# Nanobody substitutions against an enterococcal Spx/MgsR regulator

The target was an Spx/MgsR family transcriptional regulator from Enterococcus.

Target sequence: MPLKIYTESNSSSRKVVKWLNDHDVEFIEVRLKTDVLTKQEMKGLLSFTDNGLSDLLKRTTQVNFDDLPLSLAIDRLIADPQPLKSPILFDGKKLRIGFHEDEIRCFIPRQQRLLTRIG

Starting nanobody, numbered sequentially rather than by an antibody scheme: QVQLQESGGGLVQAGGSLRLSCAASGITVSGNTLAWYRQTPGKQRERIAIITSGGVTSYVDSVKGRFTISRDDAKNTMYLQMNSLIPEDTAVYYCNLNKPIPFGKEVFWGRGTQVTVSS

Every verdict on binding came from a predicted interface, so structures and outcomes alike were computed, not measured.

## 1. Position 54 in CDR2

Changing glycine 54 to phenylalanine appeared detrimental to predicted binding. The glycine had only grazed target Asp75, whereas the ring lay against it, and binder Thr52 gained a hydrogen bond to the same aspartate. The added contacts did not explain the loss, though an aromatic ring is generally a poor partner for a carboxylate. The starting nanobody remained the template.

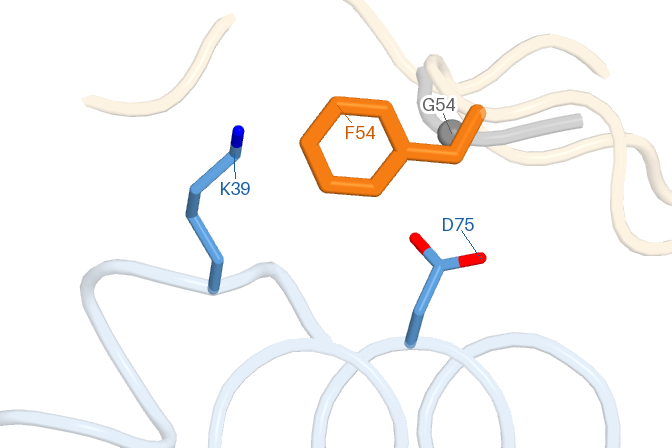
Glycine 54 (old, gray) to phenylalanine (new, orange), with target Lys39 and Asp75 in blue. The close-ups each come from a single predicted structure, whose polar contacts are dashed; the description keeps to bonds found in a majority of the models.

## 2. Position 52 in CDR2

The computed outcome of threonine 52 to serine was a less stable complex. Threonine had rested against target Asp75, Ile78 and Ala79. Serine hydrogen-bonded to Asp75 but let go of the two nonpolar residues, although binder Thr33 picked up Ile78. Threonine's methyl group was probably worth more than the new bond.

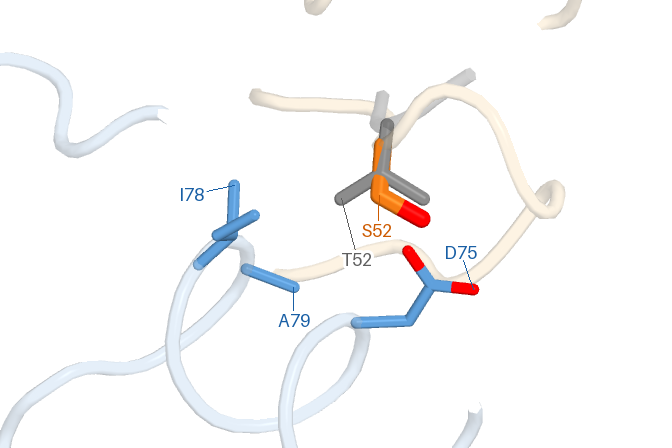
Threonine 52 to serine, with target Asp75, Ile78 and Ala79.

## 3. Positions 56 in CDR2 and 100 in CDR3

My read on valine 56 to threonine with proline 100 to threonine was a large loss in predicted affinity. Thr56 kept valine's contacts with target Asp75, Arg76 and Ala79 and added a hydrogen bond to Asp75. Thr100 held target Gln40 but lost proline's contact with Thr38. Either substitution could have been responsible.

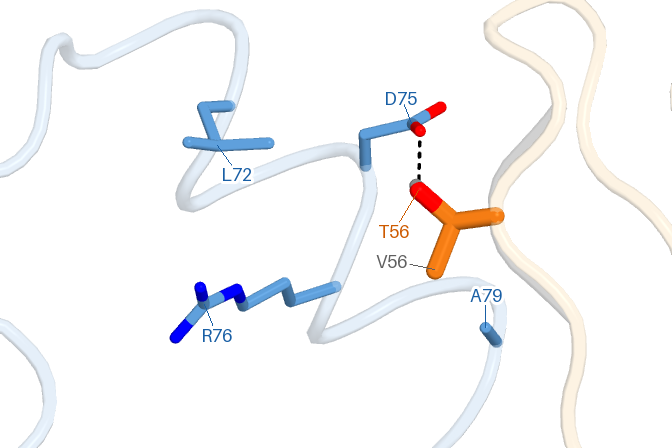
Valine 56 to threonine, with target Leu72, Asp75, Arg76 and Ala79.

## 4. Position 33 in CDR1

Threonine 33 to methionine appeared highly detrimental to modelled binding. Threonine had touched only target Val36, while methionine also reached Leu37, Thr38 and Ile78. Touching more residues need not mean fitting better, and the longer chain may have crowded a spot suited to a short one.

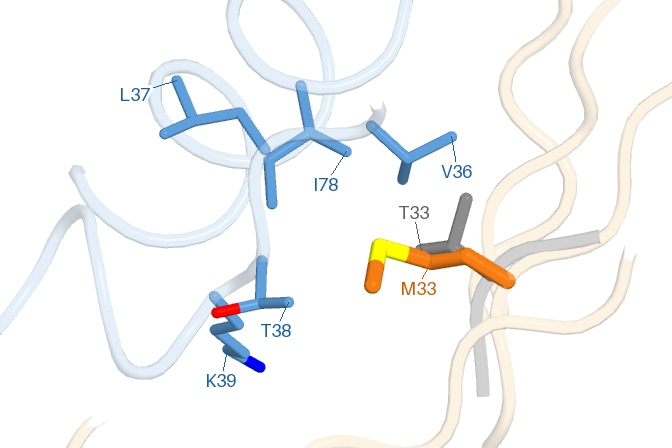
Threonine 33 to methionine, with target Val36, Leu37, Thr38, Lys39 and Ile78.

## 5. Positions 56 in CDR2 and 105 in CDR3

Together, valine 56 to isoleucine and lysine 105 to tyrosine greatly destabilized the predicted complex. Isoleucine added target Leu72 to valine's contacts. Tyrosine stayed against target Thr38 but lacked the lysine's hydrogen bond to the Val36 backbone. This design alone could not separate the two effects.

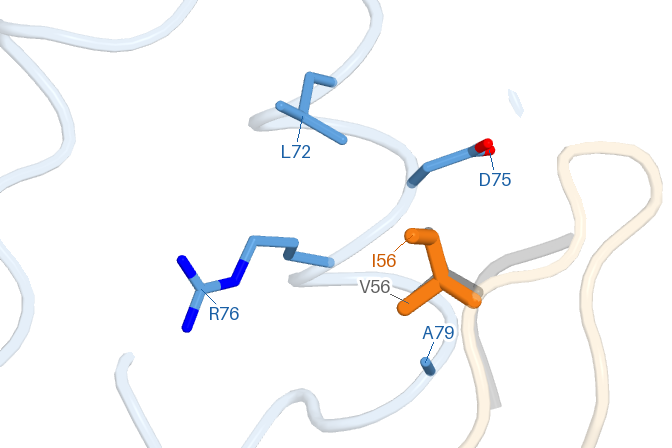
Valine 56 to isoleucine, with target Leu72, Asp75, Arg76 and Ala79.

## 6. Position 100 in CDR3

I read proline 100 to phenylalanine as a large drop in expected affinity. Both residues lay against target Thr38 and Gln40, so the contacts offered no explanation. A bulky hydrophobic ring may have been a poor match for this polar patch.

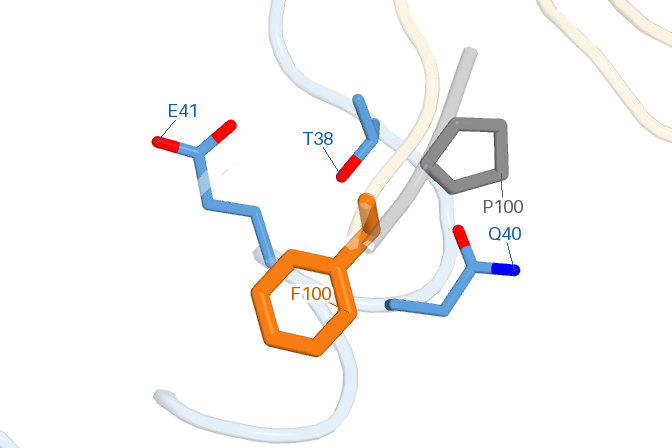
Proline 100 to phenylalanine, with target Thr38, Gln40 and Glu41.

## 7. Position 58 in CDR2

Serine 58 to asparagine appeared inconsequential for predicted binding. Each residue touched target Ala79 and hydrogen-bonded to its backbone, suggesting that either small polar side chain could do the job. The template kept its serine.

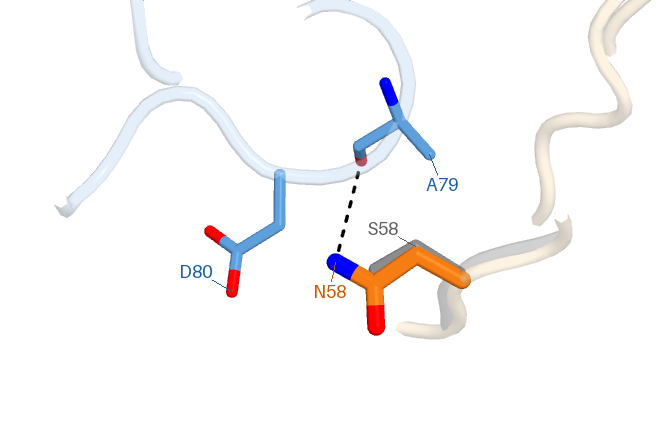
Serine 58 to asparagine, with target Ala79 and Asp80.

## 8. Position 105 in CDR3

The modelled outcome of lysine 105 to tyrosine, made alone, was a far less stable complex. Tyrosine touched target Thr38 and Glu41, and the hydrogen bond to the Val36 backbone was again missing. A large neutral ring may have fitted badly beside the glutamate. This substitution could account for the loss in design 5, leaving the effect of binder Ile56 unknown.

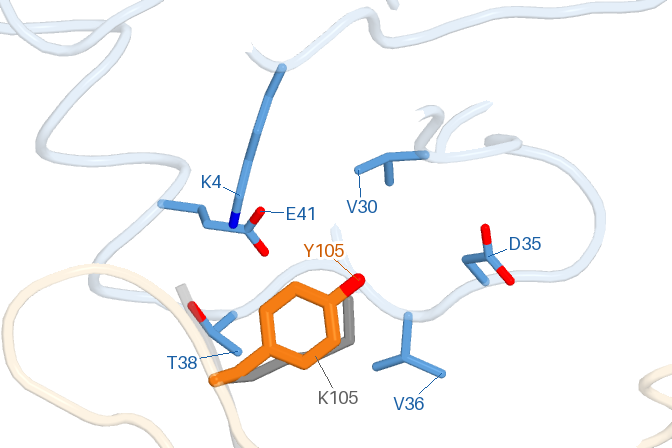
Lysine 105 to tyrosine, with target Lys4, Val30, Asp35, Val36, Thr38 and Glu41.

## 9. Positions 33 in CDR1 and 53 in CDR2

My read on threonine 33 to tryptophan with serine 53 to tyrosine was a steep fall in predicted affinity. The original residues had touched target Val36 and hydrogen-bonded to target Lys39, respectively. The new complex could not be modelled reliably, so its contacts were unknown. Crowding was plausible, but neither ring could be singled out.

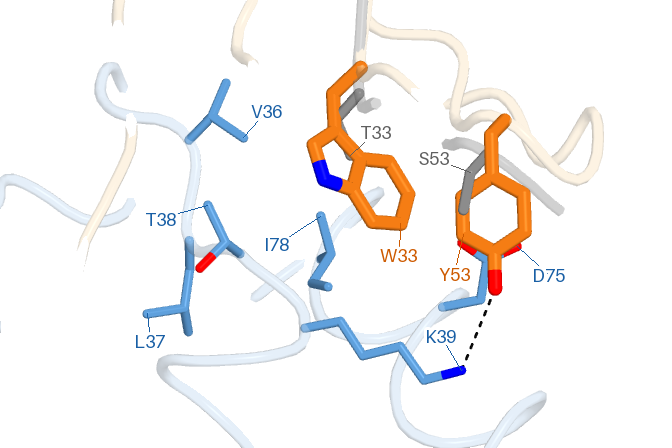
Threonine 33 to tryptophan and serine 53 to tyrosine, with target Val36, Leu37, Thr38, Lys39, Asp75 and Ile78.

## 10. Position 103 in CDR3

Phenylalanine 103 to leucine seemed to make little difference to computed binding. Phenylalanine had rested on target Met1 and bonded through its backbone to Lys4, while leucine only brushed both. Those contacts apparently contributed little in this template, which stayed unchanged.

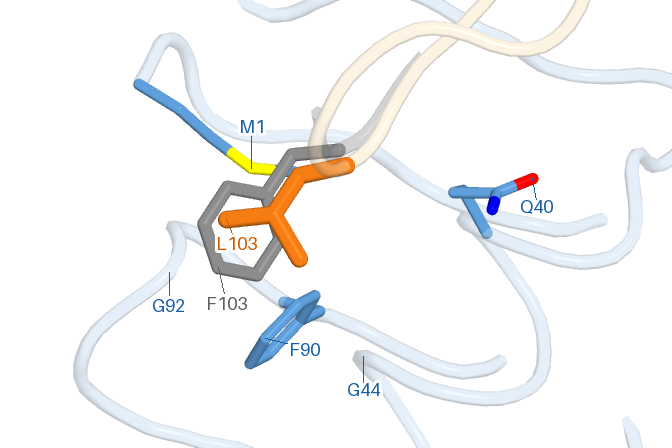
Phenylalanine 103 to leucine, with target Met1, Gln40, Gly44, Phe90 and Gly92.

## 11. Position 53 in CDR2

The predicted outcome of serine 53 to arginine was a severely destabilized complex. Serine's hydrogen bond to target Lys39 disappeared, and arginine found no lasting partner. Placing a long, positively charged side chain near a lysine probably caused repulsion.

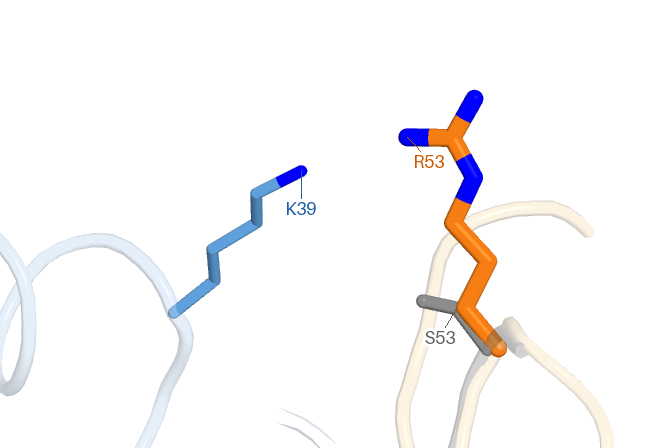
Serine 53 to arginine, with target Lys39.

## 12. Position 98 in CDR3

My read on asparagine 98 to isoleucine was a loss in modelled affinity. Both residues sat against target Val36. Pairing isoleucine with valine looked chemically reasonable, but it reached no new partner, and the contacts left the loss unexplained.

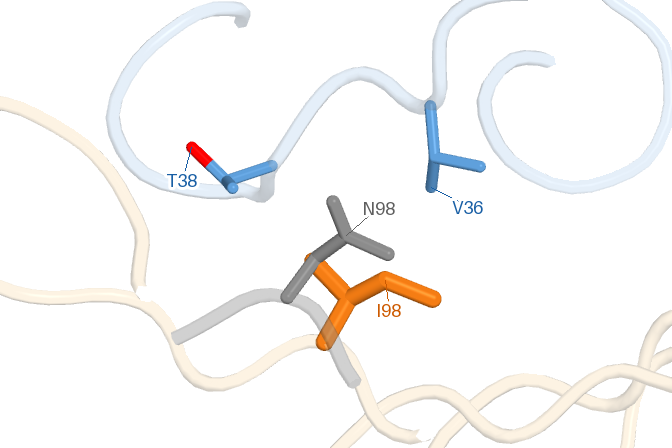
Asparagine 98 to isoleucine, with target Val36 and Thr38.

## 13. Position 98 in CDR3

Asparagine 98 to tyrosine appeared detrimental to predicted binding. Once more, target Val36 was the only contact before and after. With both a branched and an aromatic replacement faring worse, asparagine's compact polar side chain may have mattered for the shape of the loop.

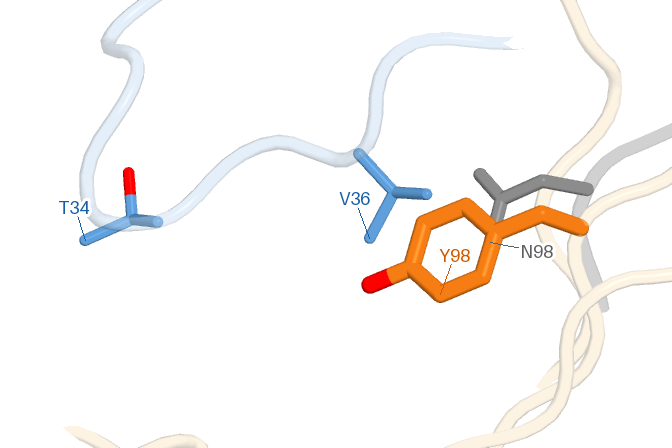
Asparagine 98 to tyrosine, with target Thr34 and Val36.

## 14. Position 100 in CDR3

The computed outcome of proline 100 to aspartate was a more stable complex. Aspartate kept proline's contacts with target Thr38 and Gln40 and added hydrogen bonds to Thr38 and the Gln40 backbone. Binder Lys105 also gained a salt bridge to target Glu41.

Target Lys39 and Gln40 begin a helix, where exposed backbone NH groups generally welcome a carboxylate. That probably explained why aspartate suited a site where phenylalanine had not. This design became the template.

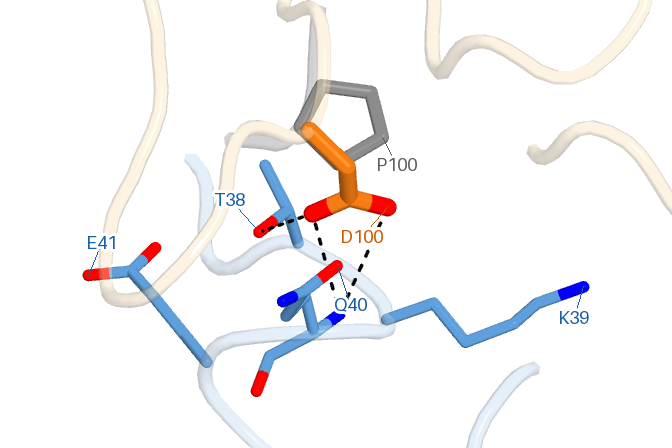
Proline 100 to aspartate, with target Thr38, Lys39, Gln40 and Glu41.

## 15. Positions 35 in CDR1 and 98 in CDR3

I read alanine 35 to glutamine with asparagine 98 to leucine as a loss in predicted affinity. Glutamine, like alanine, hardly reached target Val36. Leucine kept Val36 and added Thr38, and binder Asp100 gained a bond to the target's Lys39 backbone.

However, binder Thr33 lost Val36, and framework residues Tyr37 and Arg47 lost their hydrogen bonds to the backbones of target Thr34 and Asp35. The pair may have unseated this target loop, and neither substitution was kept.

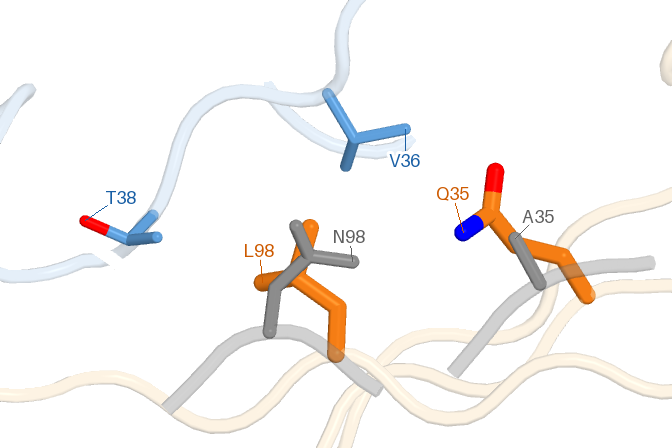
Asparagine 98 to leucine and alanine 35 to glutamine, with target Val36 and Thr38.

## 16. Positions 103 and 105 in CDR3

Phenylalanine 103 to tryptophan with lysine 105 to proline appeared beneficial to predicted binding. In this template, phenylalanine had only skimmed target Met1. Tryptophan lay against Met1 and Phe90 and bonded through its backbone to Lys4. Proline kept target Thr38 but gave up the Val36 hydrogen bond and the Glu41 salt bridge, showing that neither was indispensable.

Binder Asp100 added contact with target Lys39 and a bond from its own backbone to Gln40, which binder Pro102 now touched too. The larger ring may have covered more nonpolar surface while proline stiffened the loop, but neither was tested alone. Both entered the template, alongside Asp100.

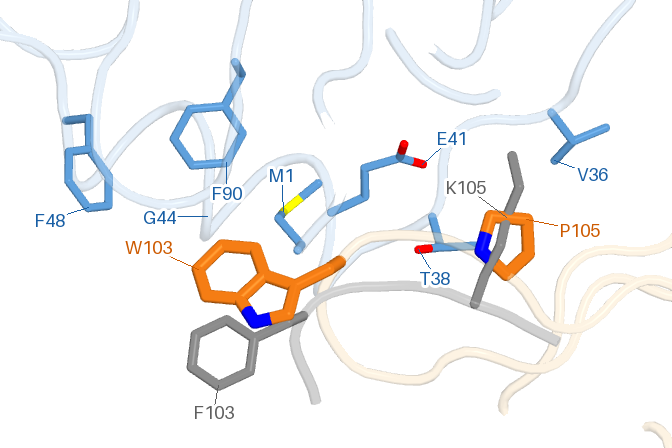
Lysine 105 to proline and phenylalanine 103 to tryptophan, with target Met1, Val36, Thr38, Glu41, Gly44, Phe48 and Phe90.

## 17. Positions 58 in CDR2 and 100 in CDR3

The modelled outcome of serine 58 to tyrosine with aspartate 100 to histidine was a much less stable complex. Tyrosine touched target Ala79 and Asp80 but lost the bond to the Ala79 backbone. Histidine bonded to the target's Lys39 backbone but lost the Thr38 hydrogen bond and all contact with Gln40. Binder Pro102 and Trp103 also left target Gln40 and Phe90, respectively. Two polar anchors were disturbed at once, so the blame could not be divided.

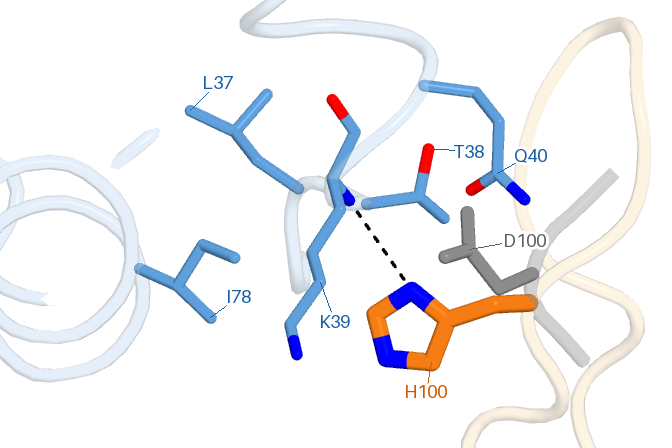
Aspartate 100 to histidine, with target Leu37, Thr38, Lys39, Gln40 and Ile78.

## 18. Position 53 in CDR2

My read on serine 53 to aspartate was no real difference in expected affinity. A salt bridge to target Lys39 replaced the hydrogen bond, perhaps gaining only enough to pay for stripping water from the charges. The template kept its serine.

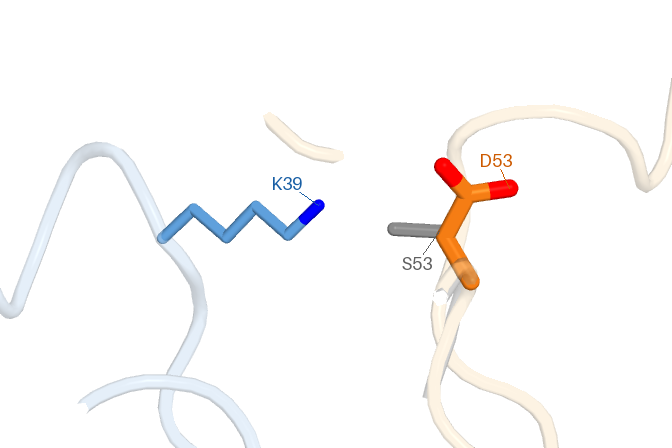
Serine 53 to aspartate, with target Lys39.

## What the predictions favored

The best was design 16, carrying Asp100, Trp103 and Pro105. Its interface was modelled with confidence, and its predicted binding was far better than the starting nanobody's.

Final sequence: QVQLQESGGGLVQAGGSLRLSCAASGITVSGNTLAWYRQTPGKQRERIAIITSGGVTSYVDSVKGRFTISRDDAKNTMYLQMNSLIPEDTAVYYCNLNKDIPWGPEVFWGRGTQVTVSS

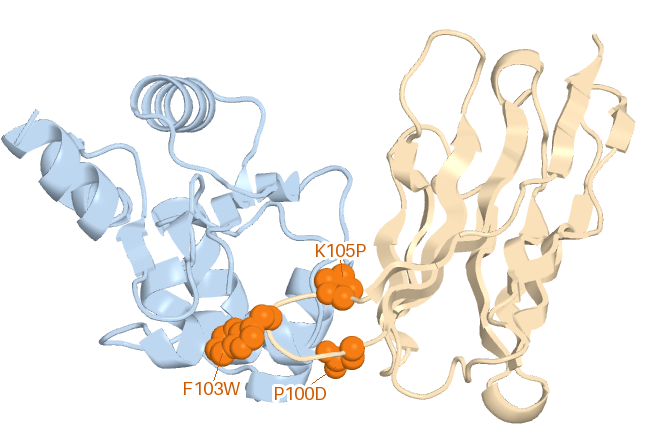
The whole final complex, with the target pale blue, the binder pale orange and the substituted side chains as orange spheres.

In CDR3, the predictions favored aspartate at 100, hydrogen-bonded to target Thr38 and Gln40. They also favored Trp103 and Pro105 as a pair, the first on target Met1 and Phe90 and the second on Thr38. Around target Val36 they preferred the binder's compact Thr33 and Asn98, with Ile50 alongside and framework Tyr37 and Arg47 holding the loop's backbone.

In CDR2, they favored glycine at 54 and threonine at 52, facing the target helix at Asp75, Ile78 and Ala79, with Val56 retained nearby. Small polar residues suited the remaining sites: serine or aspartate at 53 for target Lys39, and serine or asparagine at 58 for the Ala79 backbone.

The predictions argued against a long side chain at 33, arginine at 53, larger hydrophobic residues at 98, phenylalanine at 54 or 100, and tyrosine at 105. Extra bulk was favored only at 103, and only in the company of Pro105.